# Varying a minibinder against a DUF6036 domain

The target is a DUF6036 domain-containing protein from the Terrabacteria group.

Target sequence: MNEPSAEFGLSRPERIFEVFADHEVDYVVIGGVAVIAHGHTRNTRDVDFIAHSERSNLERLAASLQELRAELRGVDAHLPGVDLYDPETLGAGGSFTMTTVAGALDFFNEVPGGAPYAQVRARALGIELDHVPILIAGIDDLIRMKAVADRPRDRMDIAALRDITRHRRRG

Starting binder sequence: NDEEERAEAEEIVRLLMEEYGVDPGDEEFFDALAQFFYNNMRIWVALGDEERLERLLELIIRIIREFKAEQ

All structures and binding effects described here are computed, and none has been measured.

## L to I at position 47, E to D at position 66

In the starting binder, our first parent, L47 on helix 2 rests against the target's E110, and E66 on helix 3 lies along the target's P80 and G81. The predicted effect of substituting both is neutral, so the parent stays. I47 only grazes E110, and the shorter D66 makes no lasting contact, which suggests that the original contacts are not essential.

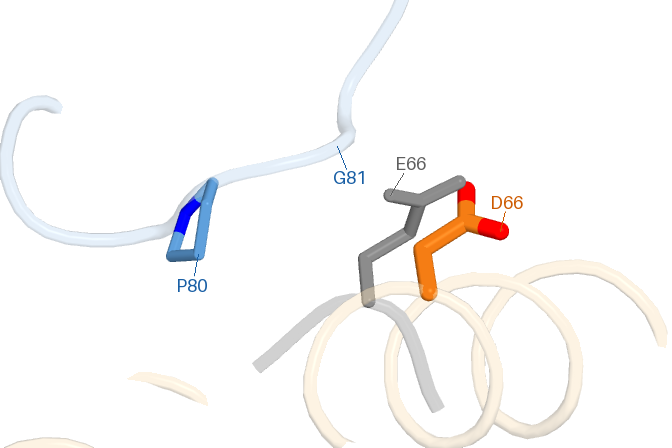
E to D at position 66 near target P80 and G81, with the old side chain in gray, the new one in orange and target residues in blue. These views use one predicted model apiece and draw its polar contacts as dashes; the text goes by what most predictions agree on, which may be fewer bonds.

## E to K at position 28, F to V at position 67

Binder E28 just brushes the target's H78, while F67 sits against target P80. This pair is computed to be unfavorable. K28 finds no steady partner. V67 still meets P80, as binder F29 now does, but I63 loses target L79 and E66 loses P80 and G81. The smaller side chain may support this loop less well, though the charge reversal could also contribute.

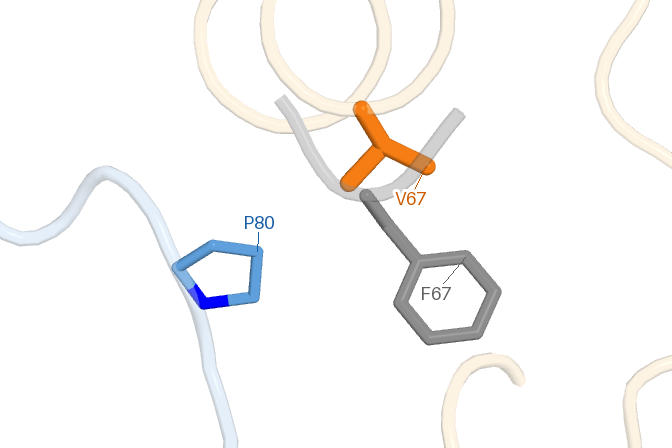
F to V at position 67, beside target P80.

## F to L at position 29

Binder F29, in helix 2, leans on the target's L79. With leucine in its place, the variant is inferior by the score. L29 hardly reaches L79 or P80, and binder I63 and E66 lose the same contacts as in the previous variant. The broad aromatic ring probably helps seat this target loop against both helices.

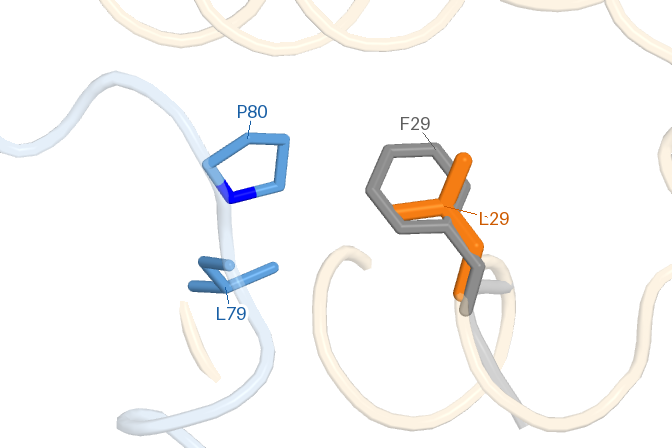
F to L at position 29, with target L79 and P80.

## I to V at position 43, W to A at position 44

Binder I43 touches target E110 and P112. Its neighbor W44 hydrogen bonds to the backbone of target A92 and covers G93, G94, N109 and E110. The predicted effect of shrinking both is negative. V43 keeps its partners and adds G94, but A44 has no steady contact, and binder R62 loses its salt bridge to target D86. Removing the tryptophan's large ring is the likelier cause, although the pair cannot establish that.

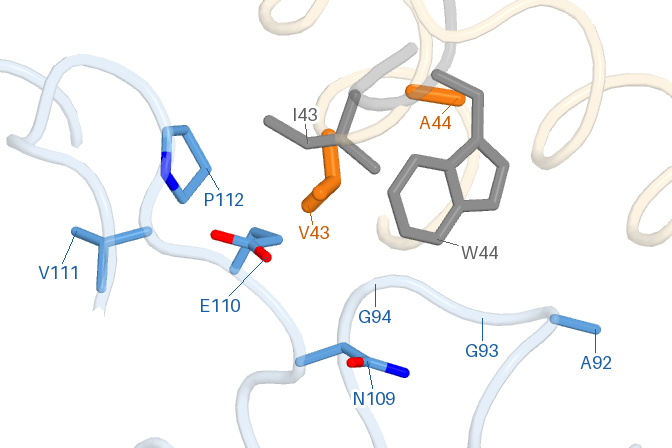
I to V at position 43 and W to A at position 44, among target A92 to G94 and N109 to P112.

## F to Y at position 36, E to T at position 70

Binder F36 nestles against the target's L79 and F96, and E70, near the end of helix 3, skims target P80. The variant is computed to be unfavorable. Y36 keeps L79 but exchanges the F96 contact for a hydrogen bond to the S95 backbone, while T70 falls away from the target. Binder N40 and W44 each lose a backbone hydrogen bond, so accommodating the new hydroxyl may disturb its neighbors.

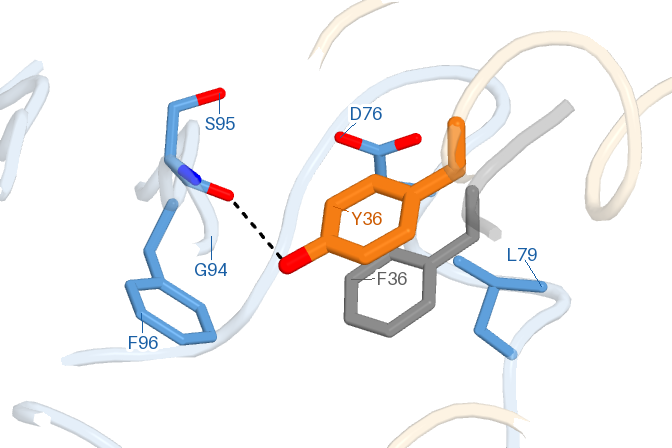
F to Y at position 36, with target D76, L79, G94, S95 and F96.

## I to E at position 43, R to N at position 52

Binder I43 lies against target E110 and P112, and R52, in helix 3, hydrogen bonds to target S53 and the backbone of G91. By the score, this variant is inferior. E43 retains only P112, and N52 makes just glancing contact with G91 and A92. Either substitution could be responsible: one brings a negative charge toward E110, and the other gives up arginine's reach.

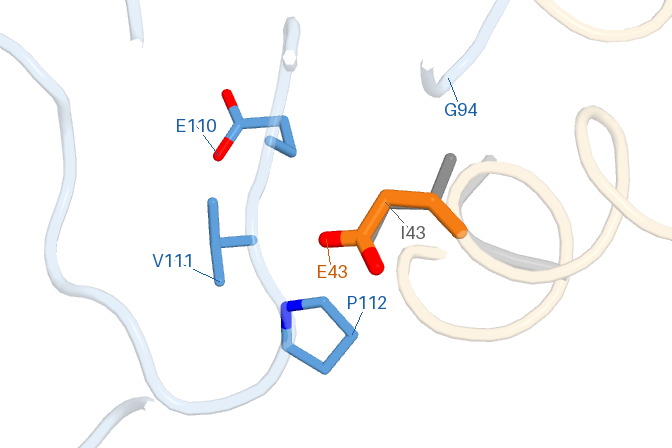
I to E at position 43, near target G94, E110, V111 and P112.

## A to L at position 32, E to A at position 66

Binder A32 touches the target's L79, and E66 runs along target P80 and G81. Together the substitutions are computed to be favorable, and this variant becomes the parent. L32 reaches target V75, A66 keeps P80, and binder F36 gains a contact with D76. Leucine may fill out the nonpolar patch, while alanine suits a helix and removes a charge beside proline. Their separate shares are unknown.

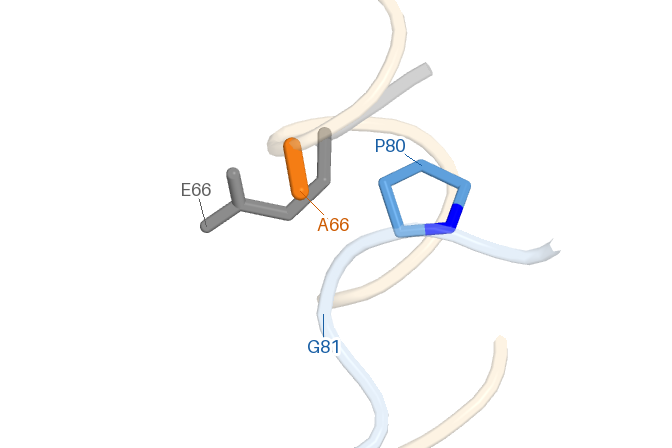
E to A at position 66, next to target P80 and G81.

## L to I at position 47, L to F at position 59

In the new parent, L47 contacts target E110, and L59 on helix 3 fits against target T89 and A92. Here the predicted effect is strongly negative. I47 still meets E110, F59 adds V82 to its partners, and binder R55 loses A92. The contacts do not explain so large a drop, though the rigid ring might crowd the site.

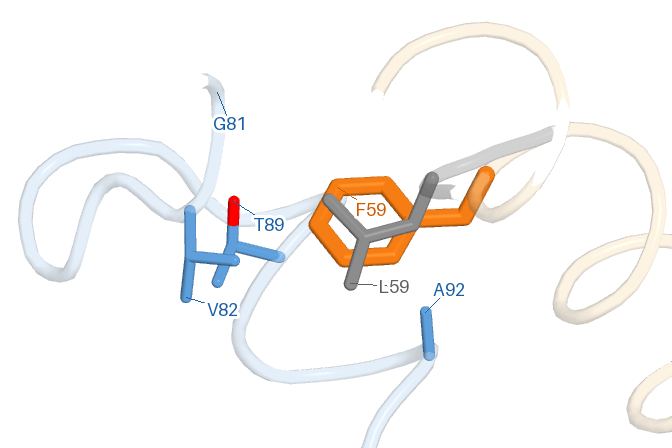
L to F at position 59, with target G81, V82, T89 and A92.

## L to Y at position 33, W to Y at position 44

Binder L33 adjoins the target's L79, while W44 bonds to the A92 backbone and spans G93, G94, N109 and E110. The double tyrosine variant is far inferior by the score. The model cannot place it reliably on the target, so there are no new contacts to interpret. Y33 may be too bulky or polar, or Y44 may fail to mimic tryptophan's shape and bonding.

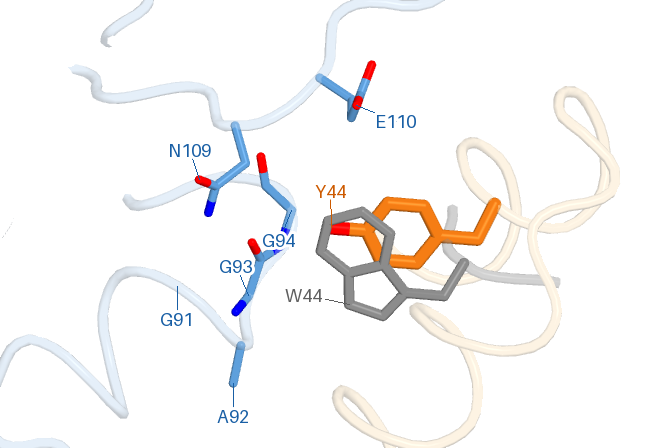
W to Y at position 44, with target G91 to G94, N109 and E110.

## N to R at position 40, I to V at position 61

Binder N40, in helix 2, touches target G93 and hydrogen bonds to the G94 backbone. I61, in helix 3, has no lasting target contact. The predicted effect is positive, and both substitutions are carried forward. R40 forms a salt bridge with target D76 and hydrogen bonds to the backbones of G93 and S95. Arginine's long, charged side chain plausibly drives the gain, although V61, still off the interface, could act through the binder's fold.

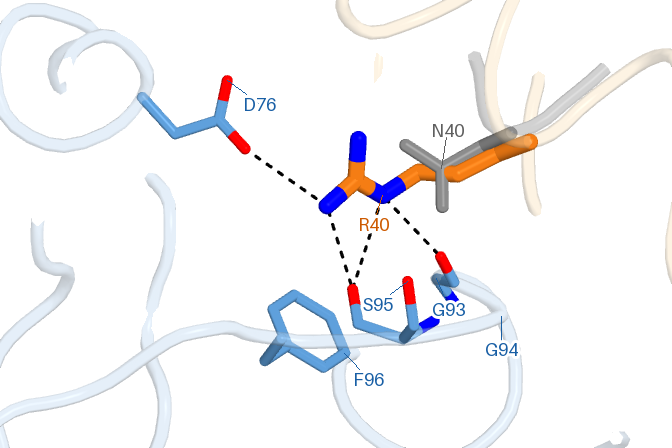
N to R at position 40, with target D76 and G93 to F96.

## F to H at position 36

The parent's F36 now sits against target D76 and L79. Histidine here is computed to be highly unfavorable. H36 hydrogen bonds to D76 and keeps L79, but binder L33 loses its L79 contact. As with the earlier tyrosine, a new hydrogen bond comes without a better outcome, which suggests that this spot prefers a nonpolar ring.

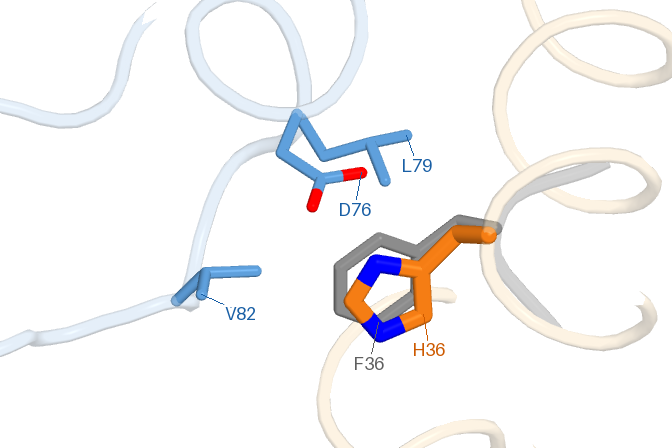
F to H at position 36, near target D76, L79 and V82.

## W to Q at position 44

In the parent, W44 hydrogen bonds to the backbone of target A92 and lies over A92, G94 and E110. The glutamine variant comes out inferior by the score. The binder is modelled in a different pose, with Q44 bonding to the backbone of target G81. Glutamine can donate a hydrogen bond but lacks a broad, flat surface, which probably helps fix the binder's orientation.

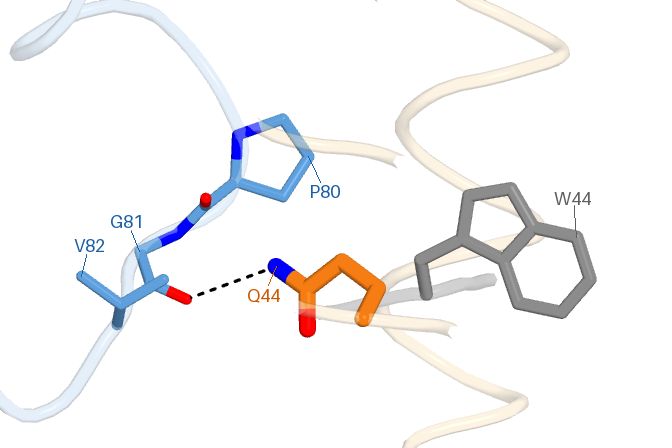
W to Q at position 44, with the parent overlaid on the variant's pose and target P80, G81 and V82 drawn.

## L to Q at position 59, F to V at position 67

Binder L59 rests on target T89, and F67 on target P80. The predicted effect of this pair is sharply negative. Q59 touches T89 and A92, and V67 keeps P80, but three other binder contacts vanish: L32 with V75, I63 with L79, and A66 with P80. The earlier V67 variant loosened the same loop, and placing a polar amide at position 59 may add a further cost.

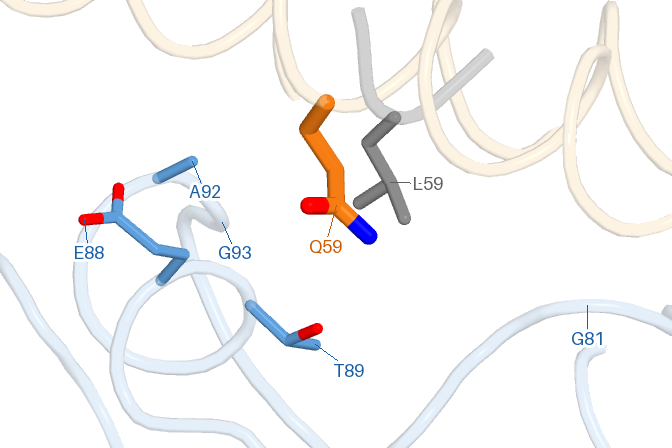
L to Q at position 59, with target G81, E88, T89, A92 and G93.

## E to A at position 70

The parent's E70 lies against target P80. Trimming it to alanine is computed to be unfavorable. A70 has no steady target contact, so a longer side chain seems useful for reaching the proline ring.

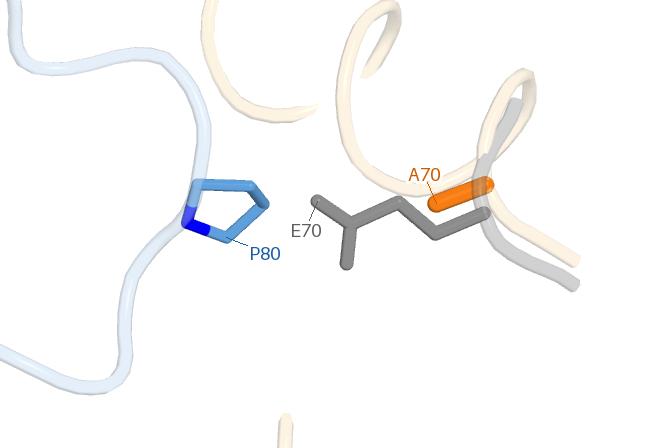
E to A at position 70, beside target P80.

## L to I at position 47

Binder L47 touches target E110, and this time its substitution comes alone. The variant is superior by the score and becomes the parent. I47 has the same partner, so the contacts leave the gain unexplained. The result suggests that F59 caused the large drop when the two were paired, although the parent has changed since then.

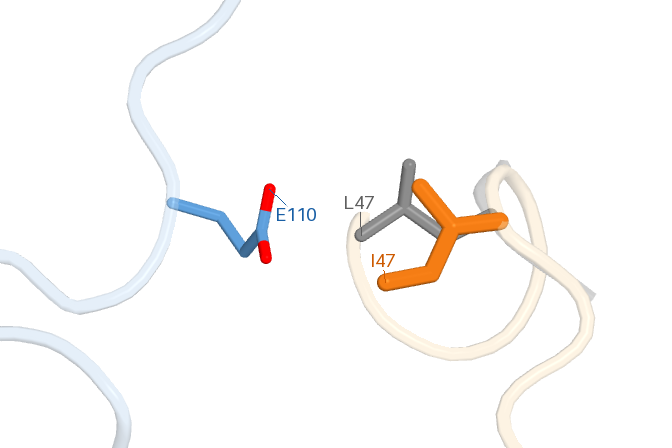
L to I at position 47, against target E110.

## E to R at position 70

Binder E70 still contacts target P80. With arginine, the predicted effect is essentially nil, and the parent is retained. R70 also reaches P80. Since opposite charges fare alike and alanine fares worse, length probably matters more than charge here.

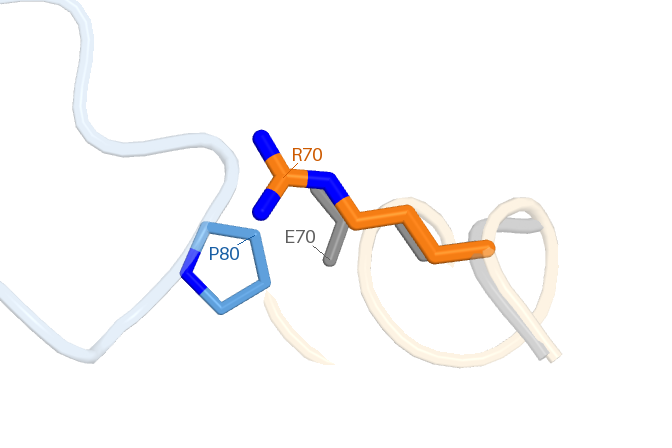
E to R at position 70, beside target P80.

## The final design

The best design overall carries A to L at position 32, N to R at 40, L to I at 47, I to V at 61 and E to A at 66. It is far superior to the start by the score, and its interface is predicted with confidence.

Final binder sequence: NDEEERAEAEEIVRLLMEEYGVDPGDEEFFDLLAQFFYNRMRIWVAIGDEERLERLLELIVRIIRAFKAEQ

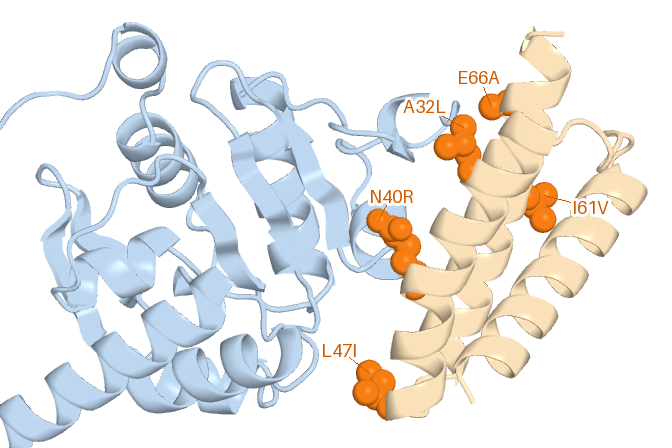
The final complex, with the target in pale blue, the binder in pale orange and side chains that differ from the start as orange spheres.

## What this target wants from a binder

The predictions favor a largely nonpolar cradle for the target's L79 to V82 loop. Binder F29, L32, F36 and I63 gather around L79, while A66, F67 and a long side chain at position 70 meet P80. Phenylalanine is preferred at positions 29 and 36, and probably at 67, though that was never varied alone.

Along target A92 to S95, the models favor large side chains that hydrogen bond to the backbone: tryptophan at binder position 44 and arginine at 40, which also pairs with target D76. Isoleucine at 47 suits the contact with target E110, and leucine at 59 fits against T89 and A92. Binder R52, R55 and R62 add polar contacts with target S53, E88 and T89, respectively.

The computed results argue against polar rings at binder position 36, smaller side chains at 29 and 44, and alanine at 70. Less certainly, because the evidence comes from paired substitutions, they also discourage phenylalanine or glutamine at 59, and glutamate at 43 together with asparagine at 52.